# Designing a minibinder against the ribosomal silencing factor RsfS

Target, RsfS from Chloroflexota (possibly one domain of it): MKREVLLDTLELAHKIVDILDEKQGEDILFLDIREVSTLSEYFIICTGSSVRQVQALIKTVKREIKKEYGVNPRIEGEAQAGWMLADYGDLILHVFSPDRRDFYRLEELWSDGKTVLHLQ

Starting binder, an 85-residue minibinder: MNAEERLEFVKNYAKKFLEILKKELEEKKGSPGPAIVIGELLIGILKKQIKKHPEKKEELEEIIKELKEILEKLEEYRKEYLKKQ

The predicted pose of the binder on its target:
Amino acid sequence: MKREVLLDTLELAHKIVDILDEKQGEDILFLDIREVSTLSEYFIICTGSSVRQVQALIKTVKREIKKEYGVNPRIEGEAQAGWMLADYGDLILHVFSPDRRDFYRLEELWSDGKTVLHLQ
Amino acid sequence: MNAEERLEFVKNYAKKFLEILKKELEEKKGSPGPAIVIGELLIGILKKQIKKHPEKKEELEEIIKELKEILEKLEEYRKEYLKKQ
Repeated sequence: MKREVLLDTLELAHKIVDILDEKQGEDILFLDIREVSTLSEYFIICTGSSVRQVQALIKTVKREIKKEYGVNPRIEGEAQAGWMLADYGDLILHVFSPDRRDFYRLEELWSDGKTVLHLQ
Repeated sequence: MNAEERLEFVKNYAKKFLEILKKELEEKKGSPGPAIVIGELLIGILKKQIKKHPEKKEELEEIIKELKEILEKLEEYRKEYLKKQ
């Protein structure tokens, strides 16, 4: 059964992007970070328009991924601080409020690397 | 952005981010996990900049050393934070 077999990280990443898009996550950026990291392979970065949306995006991804793949992430950060993450090991989802997204400018920091997908 | 402008951007980002990390360690107001993850990415980007600018190796390695030192302290705080949750 797929839930008892090794999960393909790239398949997981595309599913998370689909969930975020369906849940109206904004400015979804899917990055291949393997050139600069041995700890993780991919980042997904998304903006939630409010504290509630940041929290809702994380909760929805966690619920849907558990339902489909039987895996749970480590959740860190606080929605009120404008930055939460879901750590699946080889893949880390970051959800920012708009002002924290602008403050950290991760897409500019990563501008030389491989962007797999960018949904506005 | 040309290579020299890119190097300067990464250096300035790292110096600013070090101050953010120091403030997080001093204040201990929330989870340090997200900042730790970005700090590790930044170390990797700085190492790639060393390969492109070997004449800047000593300068960039000093920044990496500072990042590693503060990230170790933040990791200890992260462990304490998670126990309280």

RsfS is known for binding the large ribosomal subunit and hindering its joining with the small one. The site combines a strand surface, where the target's Phe43, Trp83, Leu85, Ile92 and His94 lie, with a helical region containing Phe103, Tyr104, Leu106, Leu109 and Trp110. Acidic residues, among them Glu35, Glu76, Glu78 and Asp112, surround these greasy patches.

The binder has three helices. Helix 1 lies along the target's helical region, helix 2 spans both surfaces, and helix 3 reaches the acidic edge near Glu76 and Glu78. Structures and rankings here all come from computation; nobody has measured binding.

Each variant was compared with the incumbent, the best design at that point, which at first was the starting binder.

## 1. Tyr81Lys

This edit was in helix 3, where the binder's Tyr81 hydrogen-bonded to the target's Glu78. The variant ranked worse, and the incumbent stayed. Lys81 made no lasting contact with the target, despite the acid nearby. Elsewhere, the binder's Ser31 lost its backbone hydrogen bond to Glu78, and Val37 lost touch with His94. Losing the tyrosine's hydrogen bond probably contributed.

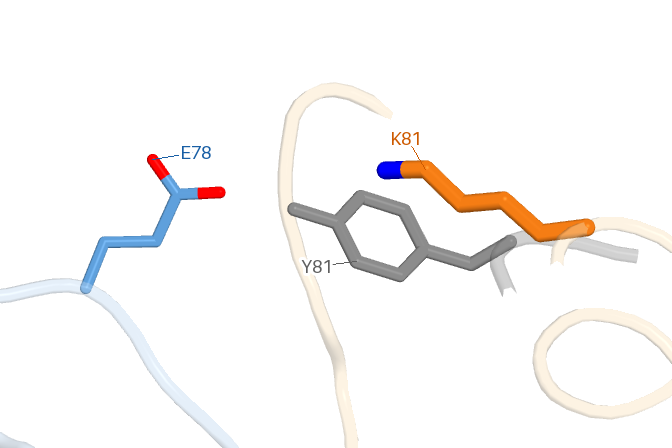
Close-up of Tyr81Lys, with the old side chain in gray, the new one in orange and the target's Glu78 in blue. The close-ups each come from a single predicted structure, whose polar contacts are dashed; a bond that most other predictions lack is treated as absent in the text.

## 2. Pro34Ser

The binder's Pro34, in helix 2, lay against the target's Glu76, Gly77, Trp83 and Leu85. With serine there, the variant scored below the incumbent, which was kept. Ser34 touched only Trp83. A small polar side chain likely offers less nonpolar surface to this patch.

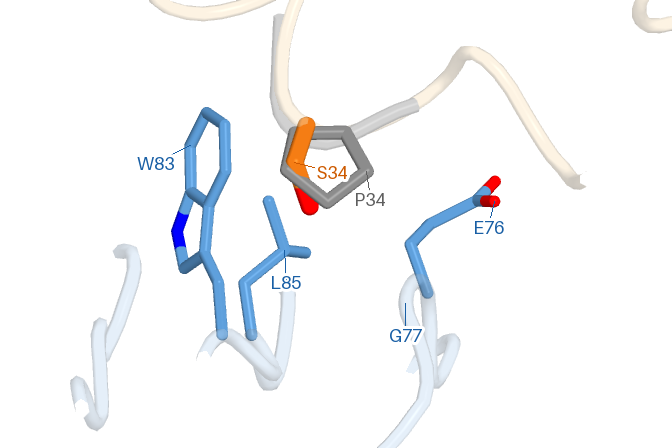
Close-up of Pro34Ser with the target's Glu76, Gly77, Trp83 and Leu85.

## 3. Pro34Lys

The same proline was next replaced by lysine, putting a long, charged chain against the same four target residues. The predicted effect was strongly negative, so Pro34 remained. Lys34 still touched all four, so contacts at this position do not explain the drop. The binder's Phe17 lost Tyr104, Ser31 its backbone hydrogen bond to Glu78, and Val37 its contact with His94. A charge beside Trp83 and Leu85 may be costly.

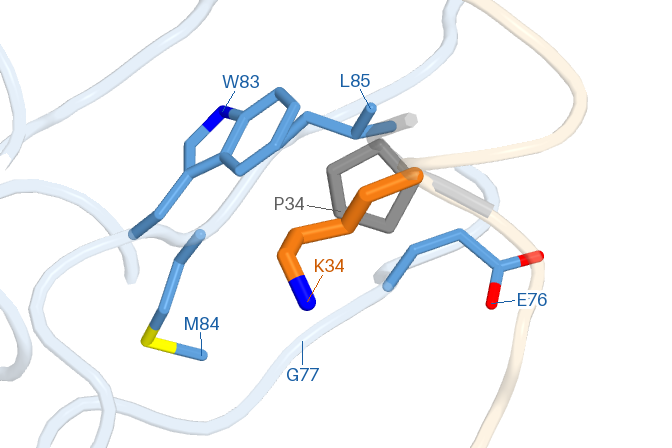
Close-up of Pro34Lys with the target's Glu76, Gly77, Trp83, Met84 and Leu85.

## 4. Gln49Phe

Gln49 sat at the margin of the interface, in helix 2, with only slight contact to the target's Asp112. Phenylalanine there left the ranking about level, and the incumbent was retained. Phe49 found no stable partner on the target. The binder's Ser31 gained contact with Gly77, including a hydrogen bond to its backbone, while Val37 lost His94 and Lys52 lost its salt bridge with Asp112. The position appears too peripheral for an aromatic ring to help.

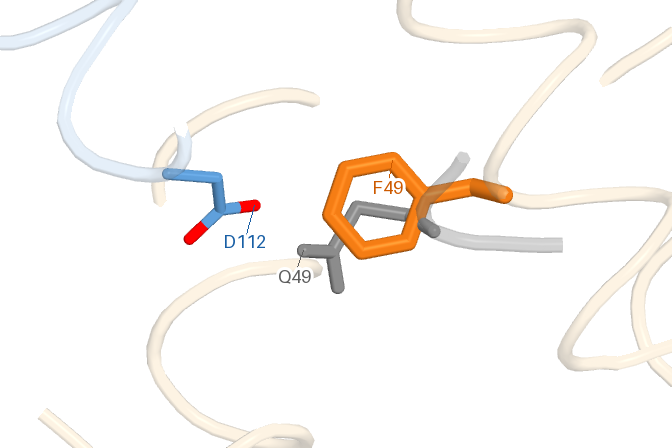
Close-up of Gln49Phe with the target's Asp112.

## 5. Ile38Lys

Ile38, in the middle of the binder's helix 2, rested against the target's Trp83 and Leu106. Exchanging it for lysine brought a large predicted loss, and the isoleucine was kept. Lys38 formed a salt bridge with the target's Asp102, but the binder's Tyr13 and Phe17 both lost Tyr104, and Ser31 lost its hydrogen bond to Glu78. One new ion pair probably did not repay the loss of a nonpolar side chain from a nonpolar patch.

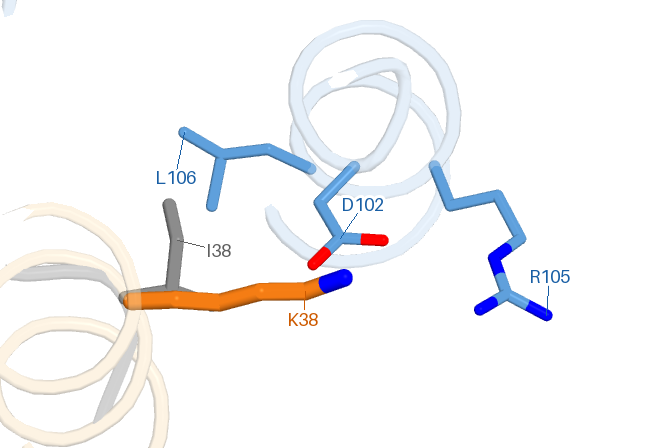
Close-up of Ile38Lys, the old binder laid onto the new pose, with the target's Asp102, Arg105 and Leu106.

## 6. Val37Ile

Val37, also in helix 2, touched the target's Phe43, Leu85, Ile92 and His94. Isoleucine adds a single carbon. This variant ranked below the incumbent, which stayed in place. Ile37 kept only Leu85; Tyr13 lost Tyr104, and the salt bridges from Lys48 to Glu35 and Lys52 to Asp112 disappeared. The pocket may be too snug for the extra bulk.

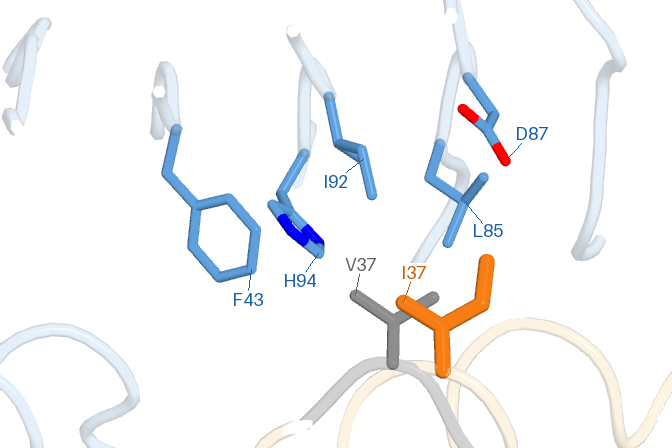
Close-up of Val37Ile with the target's Phe43, Leu85, Asp87, Ile92 and His94.

## 7. Gly44Phe

Gly44, on the binder's helix 2, made only slight contact with the target's Val36. Here the smallest residue gave way to a large aromatic one. The variant scored far below the incumbent, and the glycine was kept. Phe44 lay against the target's Leu39, and Ile20 gained Tyr104, but Ser31 lost its hydrogen bond to Glu78, Val37 lost His94 and Leu41 lost Ile33. The ring was probably too large for the space.

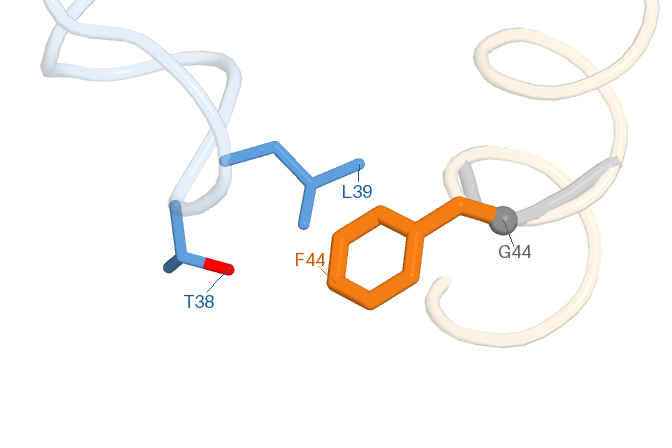
Close-up of Gly44Phe, the old binder laid onto the new pose, with the target's Thr38 and Leu39.

## 8. Phe9Gln

In helix 1, the binder's Phe9 covered the target's Arg105, Glu108 and Leu109. Glutamine replaced the ring with a polar chain. No clear predicted gain or loss followed, and Phe9 stayed. The pose shifted: Gln9 hydrogen-bonded to Ser111, Met1 reached Asp112, and Arg6 exchanged its hydrogen bonds to Ser111 and the backbone of Glu108 and Leu109 for a salt bridge with Glu35 and contact with Val36. The new polar contacts may have offset the lost ring.

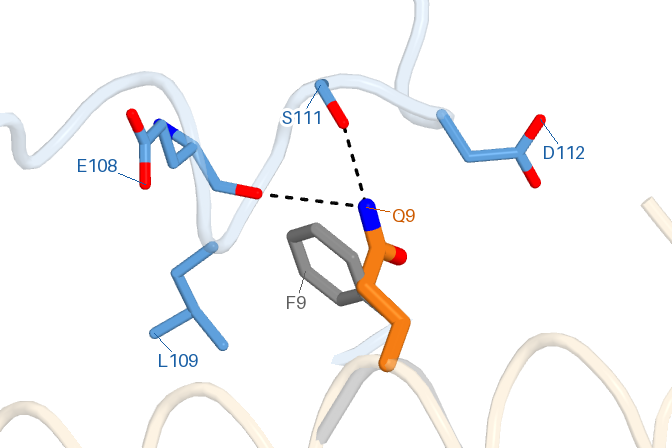
Close-up of Phe9Gln, the old binder laid onto the new pose, with the target's Glu108, Leu109, Ser111 and Asp112.

## 9. Arg78Lys

Arg78, in helix 3, formed a salt bridge with the target's Glu76 while sitting close to the like-charged Arg74. Lysine preserves the positive charge. Even so, the variant ranked worse, and the arginine was retained. The salt bridge survived, so the edited position does not account for the result. Tyr13 lost Tyr104, Ser31 its hydrogen bond to Glu78, and Val37 its contact with His94.

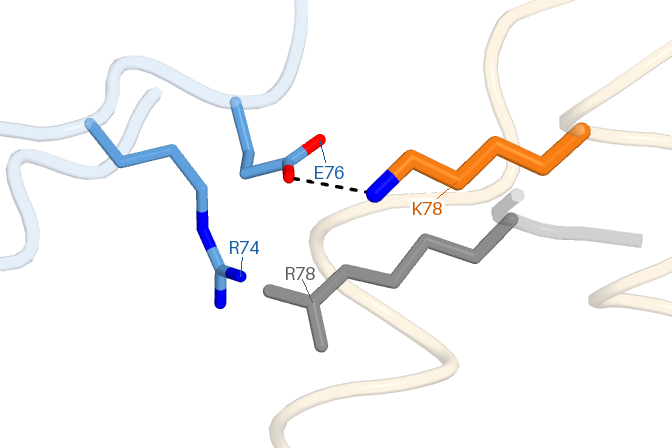
Close-up of Arg78Lys with the target's Arg74 and Glu76.

## 10. Pro34Asp

Pro34 still faced the target's Glu76, Gly77, Trp83 and Leu85 when aspartate was tried. A predicted loss resulted, and the proline stayed. Asp34 touched only Trp83. Arg6 lost its hydrogen bonds to Ser111 and the backbone of Glu108, and Tyr13 lost Tyr104. A negative charge suits neither the nonpolar patch nor the neighboring Glu76.

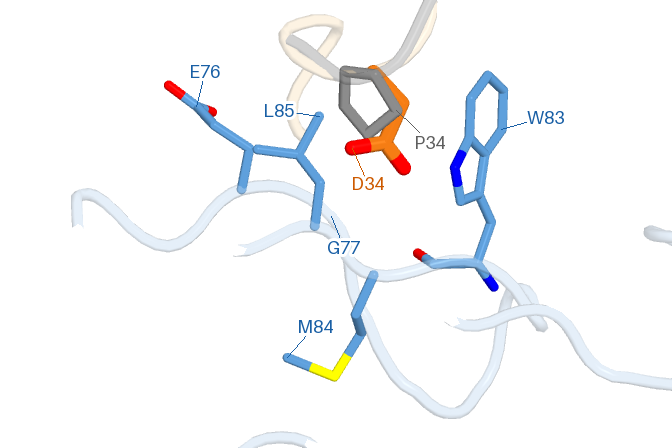
Close-up of Pro34Asp with the target's Glu76, Gly77, Trp83, Met84 and Leu85.

## 11. Gly33Phe

Gly33, at the start of the binder's helix 2, only grazed the target's Glu76 and Leu85. Phenylalanine put a large ring there. The variant scored above the incumbent and replaced it, so Phe33 was carried forward. The ring lay against Glu76, Leu85 and Asp87, although Arg6 lost its hydrogen bond to Ser111, Tyr13 lost contact with Tyr104's side chain, and Pro34 lost Glu76. The added nonpolar surface probably outweighed those losses.

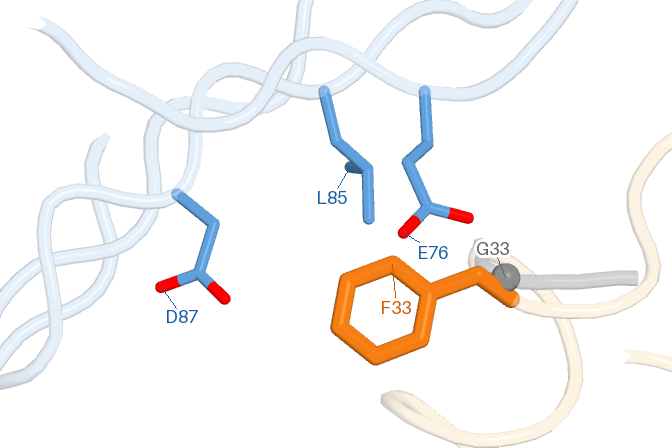
Close-up of Gly33Phe with the target's Glu76, Leu85 and Asp87.

## 12. Tyr13Phe

In the new incumbent, the side chain of Tyr13 in helix 1 hydrogen-bonded to the backbone of the target's Tyr104 and rested on Leu109. Phenylalanine keeps the ring but removes the hydroxyl. The predicted effect was strongly negative, and Tyr13 was kept. Phe13 still touched Leu109, and Arg6 regained its hydrogen bond to Ser111, but the bond to Tyr104 was gone. The hydroxyl therefore seems to matter.

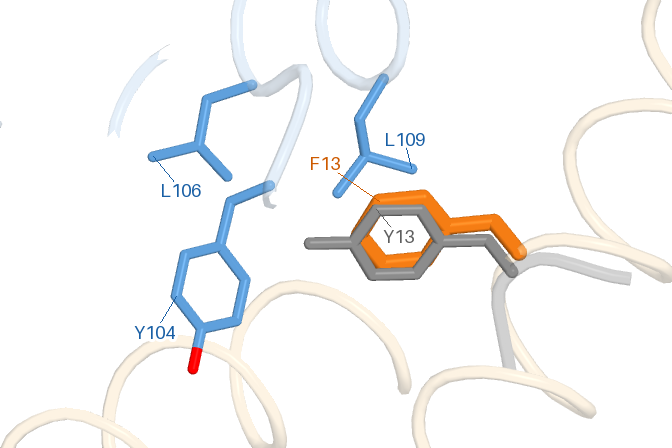
Close-up of Tyr13Phe with the target's Tyr104, Leu106 and Leu109.

## 13. Tyr81Ser

Tyr81 was revisited with Phe33 present; it still hydrogen-bonded to the target's Glu78. Serine shortened the side chain, and the variant ranked worse, leaving the incumbent unchanged. Ser81 made no lasting contact with the target, though Tyr13 regained Tyr104's side chain. Serine is probably too short to replace the lost hydrogen bond.

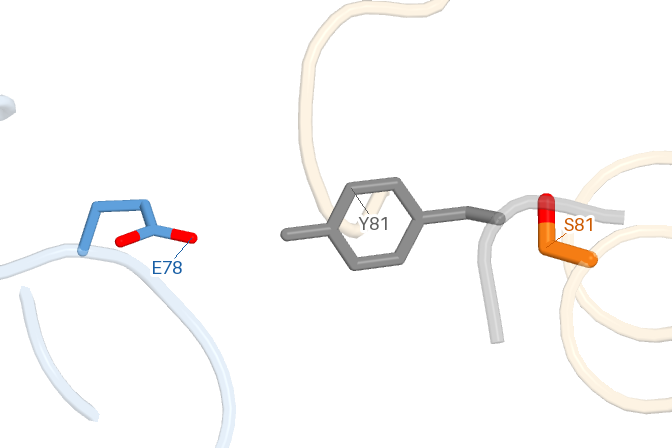
Close-up of Tyr81Ser with the target's Glu78.

## 14. Ile38Lys

This edit, tried earlier on the starting binder, was repeated with Phe33 in place. Ile38 again rested on the target's Trp83 and Leu106. The variant fell far below the incumbent, and Ile38 stayed. The model could not place this binder reliably, so its contacts cannot be interpreted. The ranking is still consistent with a nonpolar patch that disfavors charge.

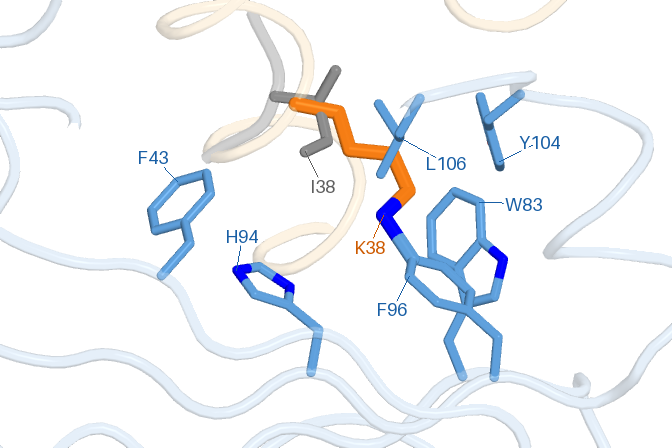
Close-up of Ile38Lys with the target's Phe43, Trp83, His94, Phe96, Tyr104 and Leu106.

## 15. Phe9Ser

Phe9 now touched the target's Glu108 and Leu109, and serine removed nearly all of its bulk. A large predicted loss followed, so the phenylalanine was kept. Ser9 had only a faint contact with Glu108, and Lys16 lost Phe103, while Leu41 and Ile45 gained Val36. Serine probably cannot fill the space left by the ring, nor did it form the hydrogen bond seen with glutamine.

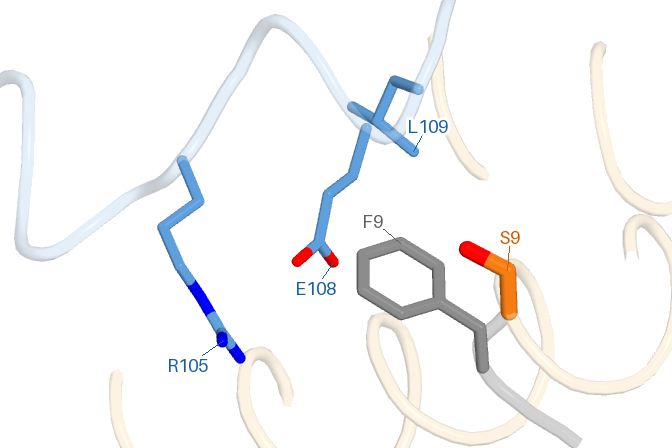
Close-up of Phe9Ser with the target's Arg105, Glu108 and Leu109.

## 16. Ala35Pro

Ala35, near the start of the binder's helix 2, had slight contact with the target's Trp83. Proline offers a somewhat larger nonpolar surface. The variant ranked better than the incumbent and took its place, with Phe33 retained. Pro35 lay against Trp83, and Arg6 regained its hydrogen bond to Ser111. Fuller nonpolar contact with the tryptophan is a likely reason.

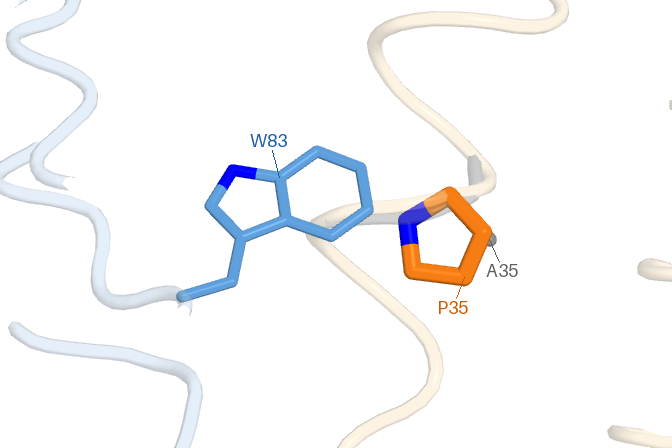
Close-up of Ala35Pro with the target's Trp83.

## The best design

The overall best carried two edits, Gly33Phe and Ala35Pro, and ranked far above the starting binder in the predictions.

Best design: MNAEERLEFVKNYAKKFLEILKKELEEKKGSPFPPIVIGELLIGILKKQIKKHPEKKEELEEIIKELKEILEKLEEYRKEYLKKQ

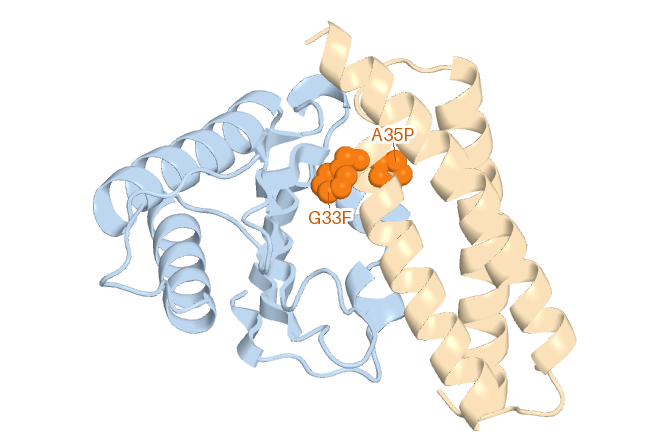
The whole final complex, with the target in pale blue, the binder in pale orange and the side chains that differ from the start as orange spheres.

## What this target wants from a binder

The predictions favor a nonpolar start to helix 2 against the target's strand surface. An aromatic ring at position 33 and proline at 35 each helped as single edits. Proline at 34 outranked serine, lysine and aspartate. Ile38 should stay nonpolar, since lysine fared badly in both backgrounds. At 37, valine was preferred to isoleucine, and Gly44 did not tolerate phenylalanine, so added bulk is best placed where there is room.

On helix 1, Tyr13 needs both its ring and its hydroxyl. Position 9 favors phenylalanine over serine, but glutamine came out about even in the starting binder, so an aromatic is not strictly required there. On helix 3, Tyr81 is favored for its hydrogen bond to the target's Glu78. Arg78 is preferred to lysine, for reasons the contacts leave unclear.

Arg6, Lys48 and Lys52 pair with acids on the target in the final model. They were never edited, so keeping them is reasonable but untested. The main things to avoid are charges against Trp83, Leu85 and Leu106, and the loss of side chains that hydrogen-bond at the rim.